The target is a MogA/MoaB family molybdenum cofactor biosynthesis protein from an unclassified Adlercreutzia.

Target sequence: MADTLKFAIVTCSDTRSIAEDTAGAALVELIGDAGWECTSHVVVKDERAEIAAAIVEACDTVGADIVLTCGGSGLSPRDVTPEATADVCERNVPGIAEAMRYHSLQITPYAMLSRAVCMQRGRHIVINLPGSEKAARENWEGIVGALGHAAKMMAGGGH

Starting minibinder: QMEELLPYLPPRLREMYAYYKELYERARRARRERRHHHHHHHGYDAHGRPAAEADAAAERLARRVLDRFYRKALEARRRHLRRQ

The two are predicted to dock like this:
Amino acid sequence: MADTLKFAIVTCSDTRSIAEDTAGAALVELIGDAGWECTSHVVVKDERAEIAAAIVEACDTVGADIVLTCGGSGLSPRDVTPEATADVCERNVPGIAEAMRYHSLQITPYAMLSRAVCMQRGRHIVINLPGSEKAARENWEGIVGALGHAAKMMAGGGH
Amino acid sequence: QMEELLPYLPPRLREMYAYYKELYERARRARRERRHHHHHHHGYDAHGRPAAEADAAAERLARRVLDRFYRKALEARRRHLRRQ
Repeated sequence: MADTLKFAIVTCSDTRSIAEDTAGAALVELIGDAGWECTSHVVVKDERAEIAAAIVEACDTVGADIVLTCGGSGLSPRDVTPEATADVCERNVPGIAEAMRYHSLQITPYAMLSRAVCMQRGRHIVINLPGSEKAARENWEGIVGALGHAAKMMAGGGH
Repeated sequence: QMEELLPYLPPRLREMYAYYKELYERARRARRERRHHHHHHHGYDAHGRPAAEADAAAERLARRVLDRFYRKALEARRRHLRRQ
């Protein structure tokens, strides 16, 4: 697949190692099932600067079209992924985050507590997903249909 | 075997393979250890599943991901051999 979407995963967790990250593993499977490619998966602590640096690496060095973060979008004082994302991205894409919350609200009222964002960094999209496998799968379901089109528009192909 | 194929993958994909192999081995070890102990820890995961079912699910997920990397490595070797 020469022109497939390219993904990177940044797991944000103080406690999980890569060997405990079933949310990340599930996303690798889901990306592949969609016909896309995941070329990087790293785990960083819930530290704002570390998360931001990992997002920059995924965009600028790995060259992913779409960066998925896992974890750090709730209400805990340690949950800083949306702020780290905003530190290194330029433009908000509110409809993707709205679609994820809308879809998740059909499953649980506690989706209203999500602080997840989706933002653009240059040609790249960064999307915050929850850290549990179940929630990550559910949020993915809410947006997967639009991701191919979004990447095409970012590359300028939509005009 | 996958070990013979790993050199054909880019370094980041080899690194990811190692991560998911570790996930697989951890889940498999946890299942084996649970079977060998009569200590009953009828623990549940964050979704209310018994711990034994959660370990089995993680093992199956990791296996499916590893199989995907195996297929990628086979294709990478095939491309290398055709490059001349």

All structures and binding effects described here are predicted by computer, not measured in a laboratory.

## Step 1

What does Leu23Met/Arg64His/Val65Asp do to the starting binder?

It is predicted to impair binding severely, leaving no reliable pose. Originally, Leu23 in binder helix 2 rests on target Ala19, while in helix 3 Arg64 forms a salt bridge with target Glu29 and Val65 grazes it. Removing a positive charge and adding a negative one beside this glutamate may explain the loss.

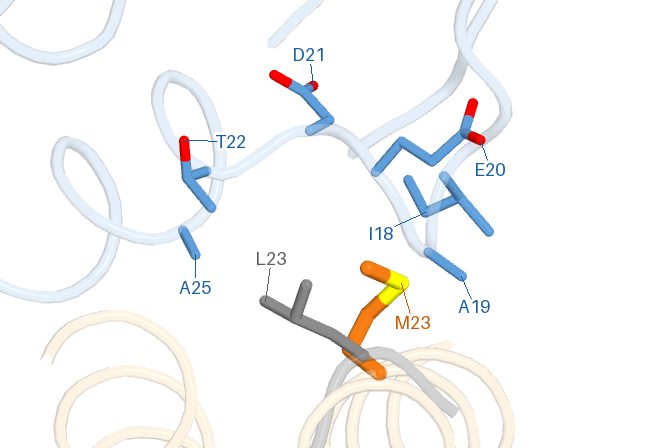
Leu23Met near target Ala19 and Thr22, overlaid on the earlier pose, with the old side chain gray, the new one orange and target residues blue. Here and below, any dashes link polar atoms that lie close in one sampled model; the text follows the consensus of the predictions, so the two can differ.

## Step 2

How does Arg12Leu/Arg68Gln fare?

Predicted affinity decreases sharply, and the binder has no convincing placement. Arg12 in helix 2 normally pairs with target Glu57, and Arg68 in helix 3 with target Asp33. Neutral replacements cannot form either salt bridge, though the two effects cannot be separated.

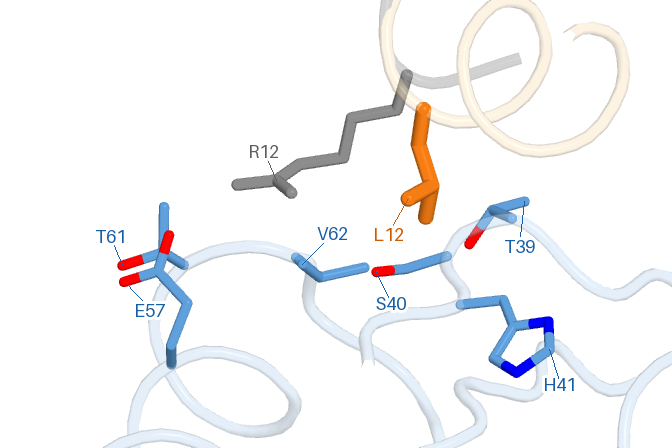
Arg12Leu near target Glu57 and Val62, overlaid on the earlier pose.

## Step 3

What about Ala58Glu/Arg68Thr, both in helix 3?

The pair is predicted to be very damaging, with no dependable pose. Threonine is too short and uncharged to replace the link from Arg68 to target Asp33. Ala58 only brushes target Thr22, and a glutamate there may be repelled by this acidic surface.

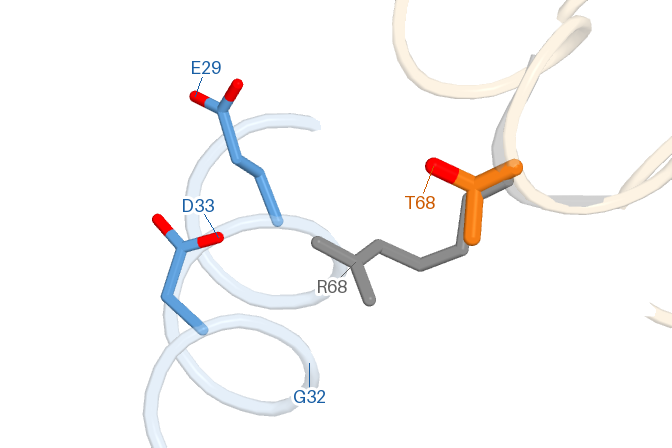
Arg68Thr near target Gly32 and Asp33, overlaid on the earlier pose.

## Step 4

What happens with Arg12Pro/Leu13Met/Leu61Tyr?

This variant is far inferior by the score, and its pose is uncertain. Proline removes the salt bridge to target Glu57 and may distort helix 2, where Leu13 meets target Thr39. Leu61 lies against target Ala25, Ala26 and Glu29, where a rigid ring may fit poorly.

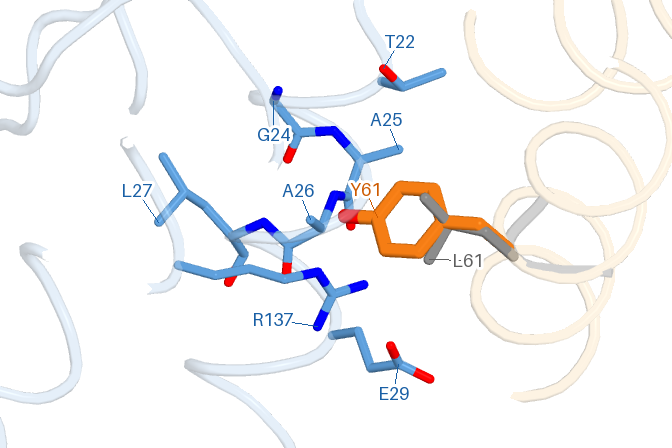
Leu61Tyr near target Ala25, Ala26 and Glu29, overlaid on the earlier pose.

## Step 5

And if the mutations are Tyr20Arg/Leu61Tyr/Arg64Met?

They are predicted to impair binding greatly, again without a trustworthy pose. Tyr20 in helix 2 covers target Ala25 and Val28 and hydrogen-bonds to target His41, a partly nonpolar site that arginine probably suits less well. Methionine at 64 also gives up the salt bridge to target Glu29, so the tyrosine at 61 cannot be singled out.

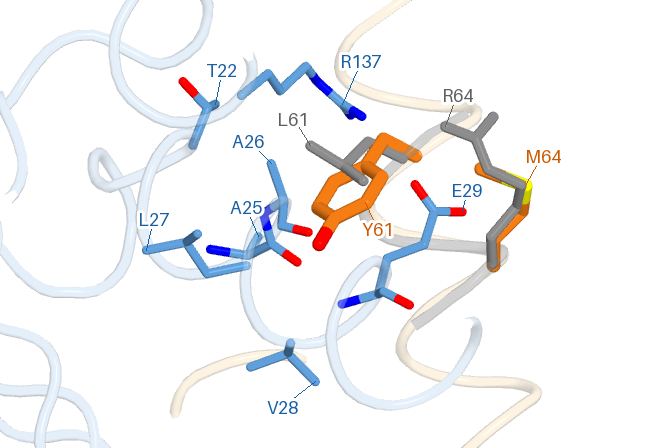
Leu61Tyr/Arg64Met near target Ala26, Glu29 and Arg137, overlaid on the earlier pose.

## Step 6

What comes of Leu23Met/Ala46Glu/Asp55Leu?

Predicted affinity increases greatly, and this design becomes the current lead. Where leucine reached only target Ala19, the longer, flexible Met23 also meets Asp21, Thr22 and Ala25. Glu46 in the binder's loop and Leu55 in helix 3 make no lasting target contact here. Methionine is thus the likeliest contributor, though it is not tested alone, and the loss in step 1 probably came from its companions.

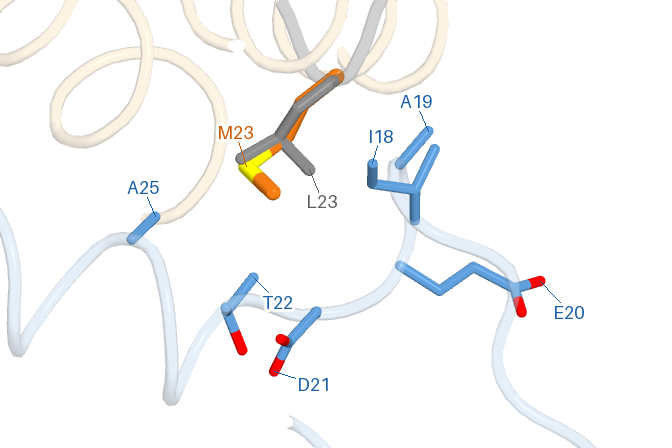
Leu23Met with target Ala19, Asp21, Thr22 and Ala25.

## Step 7

How does the current lead respond to Met16Leu/Arg26Tyr in helix 2?

The pair is predicted to impair binding, so it is dropped. Met16 spans target Cys38 through His41, whereas the shorter leucine misses Ser40. Tyr26 stays on target Ala19 but lacks the arginine's hydrogen bond to target Ser17. Binder Arg12 also loses its salt bridge and Glu22 its contact with target Ala19, suggesting a shift of the helix.

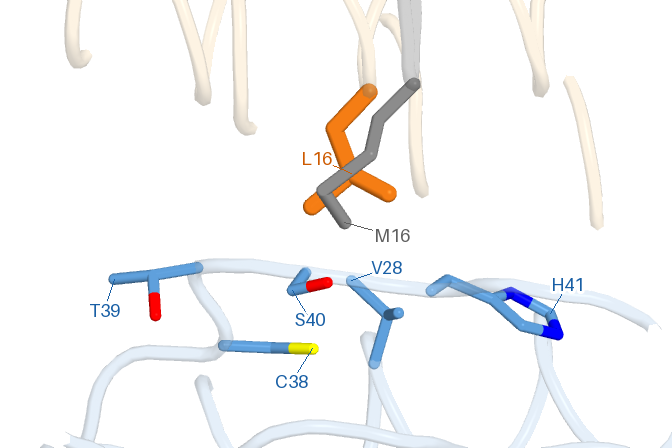
Met16Leu with target Cys38, Thr39, Ser40 and His41.

## Step 8

What is the effect of Arg26Thr/Arg64Tyr/Arg68Lys?

The set is predicted to be highly damaging. Thr26 exchanges target Ser17 and Ala19 for Ile18, and Tyr64 touches target Glu29 without a salt bridge. Lys68 keeps its charge but no longer pairs with target Asp33, hinting that arginine's reach and shape matter. A few contacts appear elsewhere, but binder Met23 lets go of target Ala19 and Thr22.

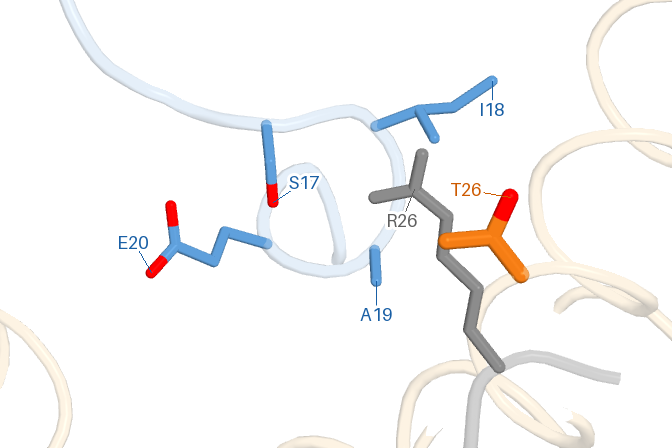
Arg26Thr with target Ser17, Ile18 and Ala19.

## Step 9

Where does Arg12Gln/Arg26Glu/Arg49Glu leave the design?

Predicted affinity is about unchanged, and the current lead stays. Gln12 loses the salt bridge to target Glu57, and Glu26 trades the hydrogen bond to target Ser17 for contact with Ile18. Loop position 49 has no stable contact either way. Binder Glu22 and Met23 move from target Ala19 to Ile18, and Tyr19 gains target Val43, which may compensate. The Arg12 bridge appears dispensable in this setting.

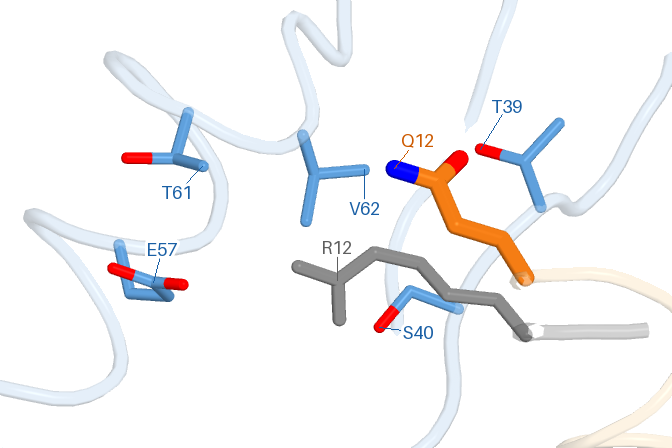
Arg12Gln with target Thr39, Glu57 and Val62.

## Step 10

How does Met23Ala/Ala58Val/Leu61Met turn out?

It is far inferior by the score, and no pose can be trusted. Alanine cannot fill the space Met23 occupies between target Ala19 and Ala25, a plausible cause. The larger Val58 near target Thr22 and the new methionine by target Ala26 could also contribute.

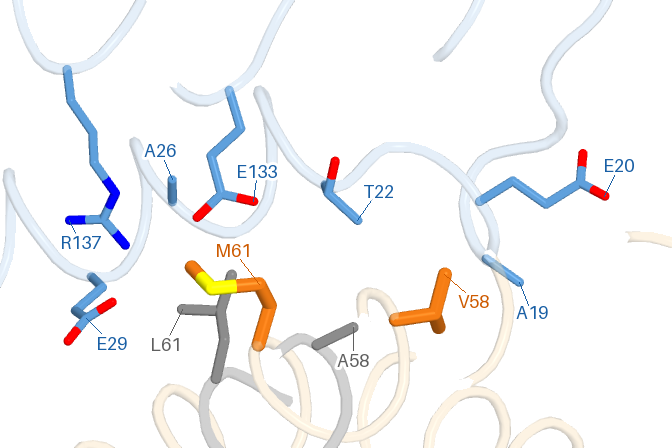
Leu61Met/Ala58Val near target Thr22, Ala26 and Glu29.

## Step 11

What follows from Arg12Glu/Leu13Ile/Arg68Glu?

Predicted affinity decreases steeply, with no well-defined placement. The two arginines face target Glu57 and Asp33, so reversing their charges probably turns attraction into repulsion. Any effect of isoleucine beside target Thr39 is masked.

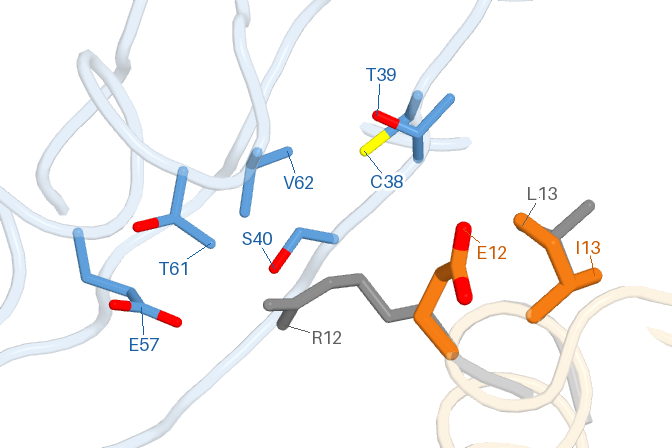
Arg12Glu/Leu13Ile near target Thr39 and Glu57, overlaid on the earlier pose.

## Step 12

What does Leu13Tyr/Glu22Pro do in helix 2?

It is predicted to impair binding heavily, and the pose becomes unreliable. Glu22 sits against target Ala19, and proline there would remove a backbone hydrogen bond and could kink the helix just before Met23. Tyrosine may also be too bulky for the place Leu13 holds on target Thr39.

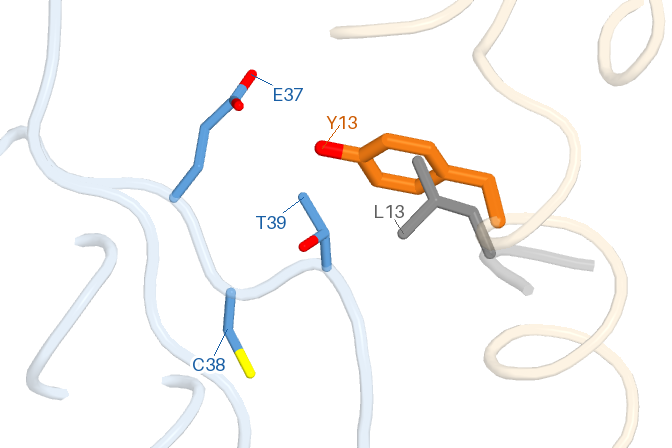
Leu13Tyr near target Glu37, Cys38 and Thr39.

## Step 13

How does Ala58Thr/Leu61Met compare with the current lead?

The pair is predicted to be tolerated, but brings no clear gain and is not kept. Thr58 only skims target Thr22, as alanine did. Met61 retains target Ala25 and Ala26 and swaps Glu29 for Thr22 and Glu133, while binder Val65 picks up Glu29. Methionine can evidently fit here, pointing to the other mutations in step 10.

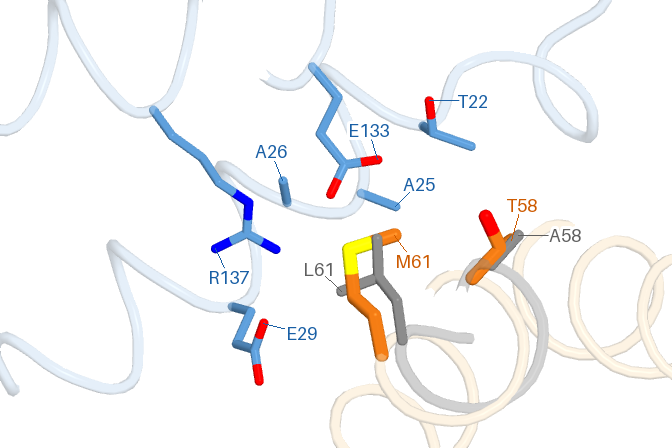
Leu61Met/Ala58Thr with target Thr22, Ala25, Ala26 and Glu133.

## Step 14

What about Ala30Arg/Val65Leu?

This pair is predicted to improve binding and is carried forward into the current lead. Valine hardly reached target Ala25, Val28 and Glu29, but the longer Leu65 sits snugly against all three. Arg30 in helix 2 has no persistent target contact, so leucine is the likelier cause. Nearby, binder Met16 takes over target Val28 from Tyr20, and Arg68 exchanges contact with target Gly32 for a hydrogen bond to the Glu29 backbone.

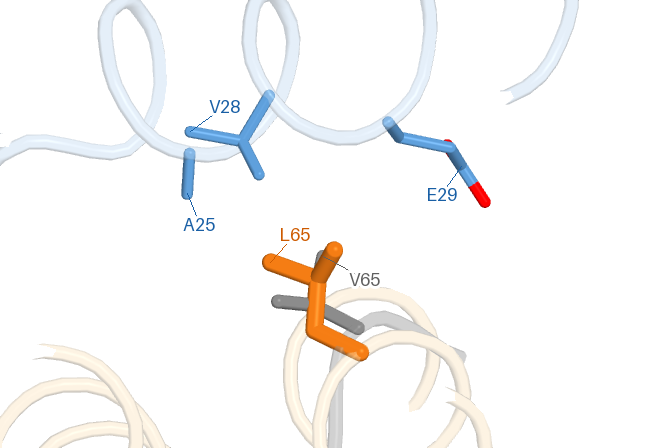
Val65Leu with target Ala25, Val28 and Glu29.

## Step 15

What results from Tyr20Leu/Leu61Ile?

These mutations are predicted to be severely damaging, leaving the placement in doubt. Leucine lacks both the ring and the hydroxyl that Tyr20 presents to target His41. Isoleucine branches closer to the backbone than Leu61 and may sit awkwardly on target Ala25 and Ala26. Either could be responsible.

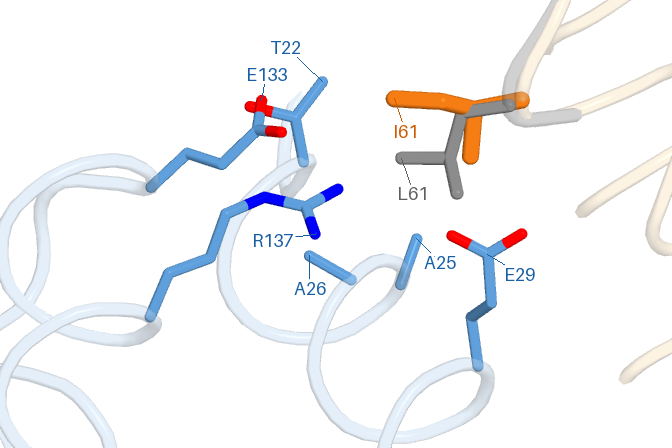
Leu61Ile near target Ala25, Ala26 and Glu29, overlaid on the earlier pose.

## Step 16

How does Ala51Leu/Ala57Arg/Leu81Arg in helix 3 perform?

It is about level by the score and is not adopted. None of these positions holds a contact with the target before or after, which fits the lack of effect.

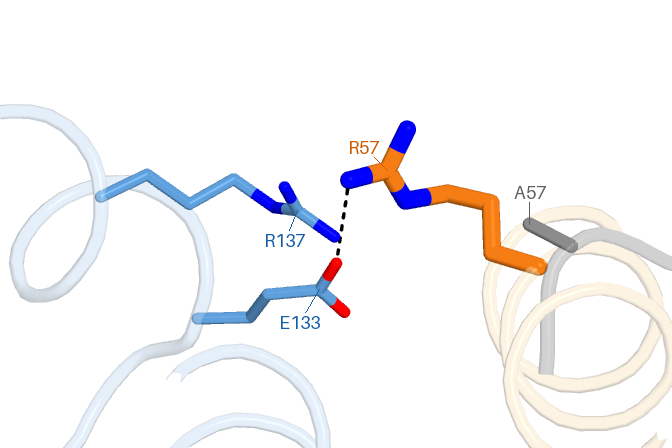
Ala57Arg with target Glu133 and Arg137.

## Step 17

What happens with His47Asn/Leu61His/Arg68His?

Predicted affinity decreases markedly, and no credible pose emerges. His47 in the loop had touched target Ser132. Histidine at 61 brings a polar ring to the target's Ala25 and Ala26, and at 68 it is probably too short and too weakly charged to hold target Asp33.

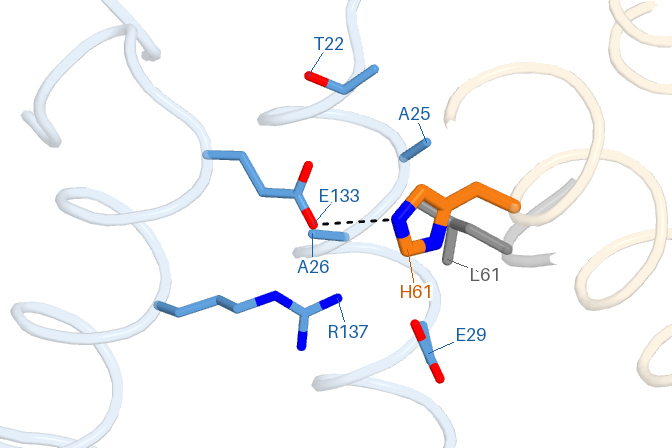
Leu61His near target Ala25, Ala26 and Glu29.

## What the target asks of a binder

Which design is best overall?

It is the one from step 14, Leu23Met/Ala30Arg/Ala46Glu/Asp55Leu/Val65Leu, far superior to the start by the score and with a confidently modelled interface. Its model also shows salt bridges from binder Glu46 to target Arg16 and from binder Arg26 to target Glu20, so Glu46 may matter more than step 6 suggests.

Final sequence: QMEELLPYLPPRLREMYAYYKEMYERARRRRRERRHHHHHHHGYDEHGRPAAEALAAAERLARRLLDRFYRKALEARRRHLRRQ

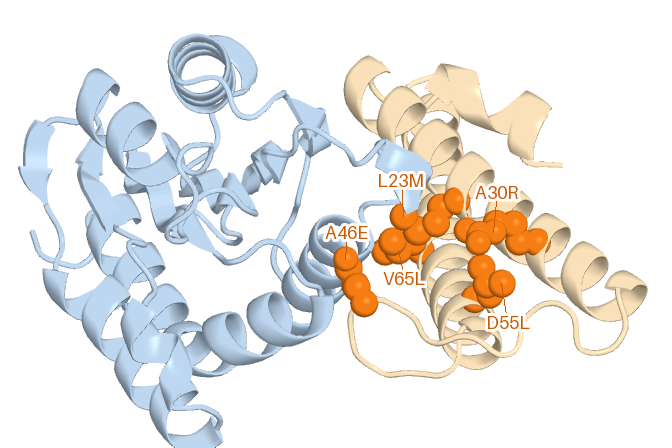
The final complex, with the target pale blue, the binder pale orange and side chains that differ from the start as orange spheres.

What do the predictions favor?

They favor a nonpolar core fitted to the target helix bearing Ala25 and Val28 and to the neighboring stretch from Cys38 to His41. On the binder, that means long, flexible methionines at 16 and 23, leucines at 13 and 65, leucine or methionine at 61, and tyrosine at 20 to hydrogen-bond with target His41.

Around this core, they favor binder arginines at 64 and 68, facing target Glu29 and Asp33. Every variant replacing either is predicted to bind much more weakly, even with lysine at 68, whereas the arginines at 12 and 26 appear more negotiable.

The predictions disfavor acidic residues facing the target's carboxylates, proline in helix 2, rings at 61 and shorter side chains in the core. Since every step combines mutations, these preferences for individual positions remain inferences.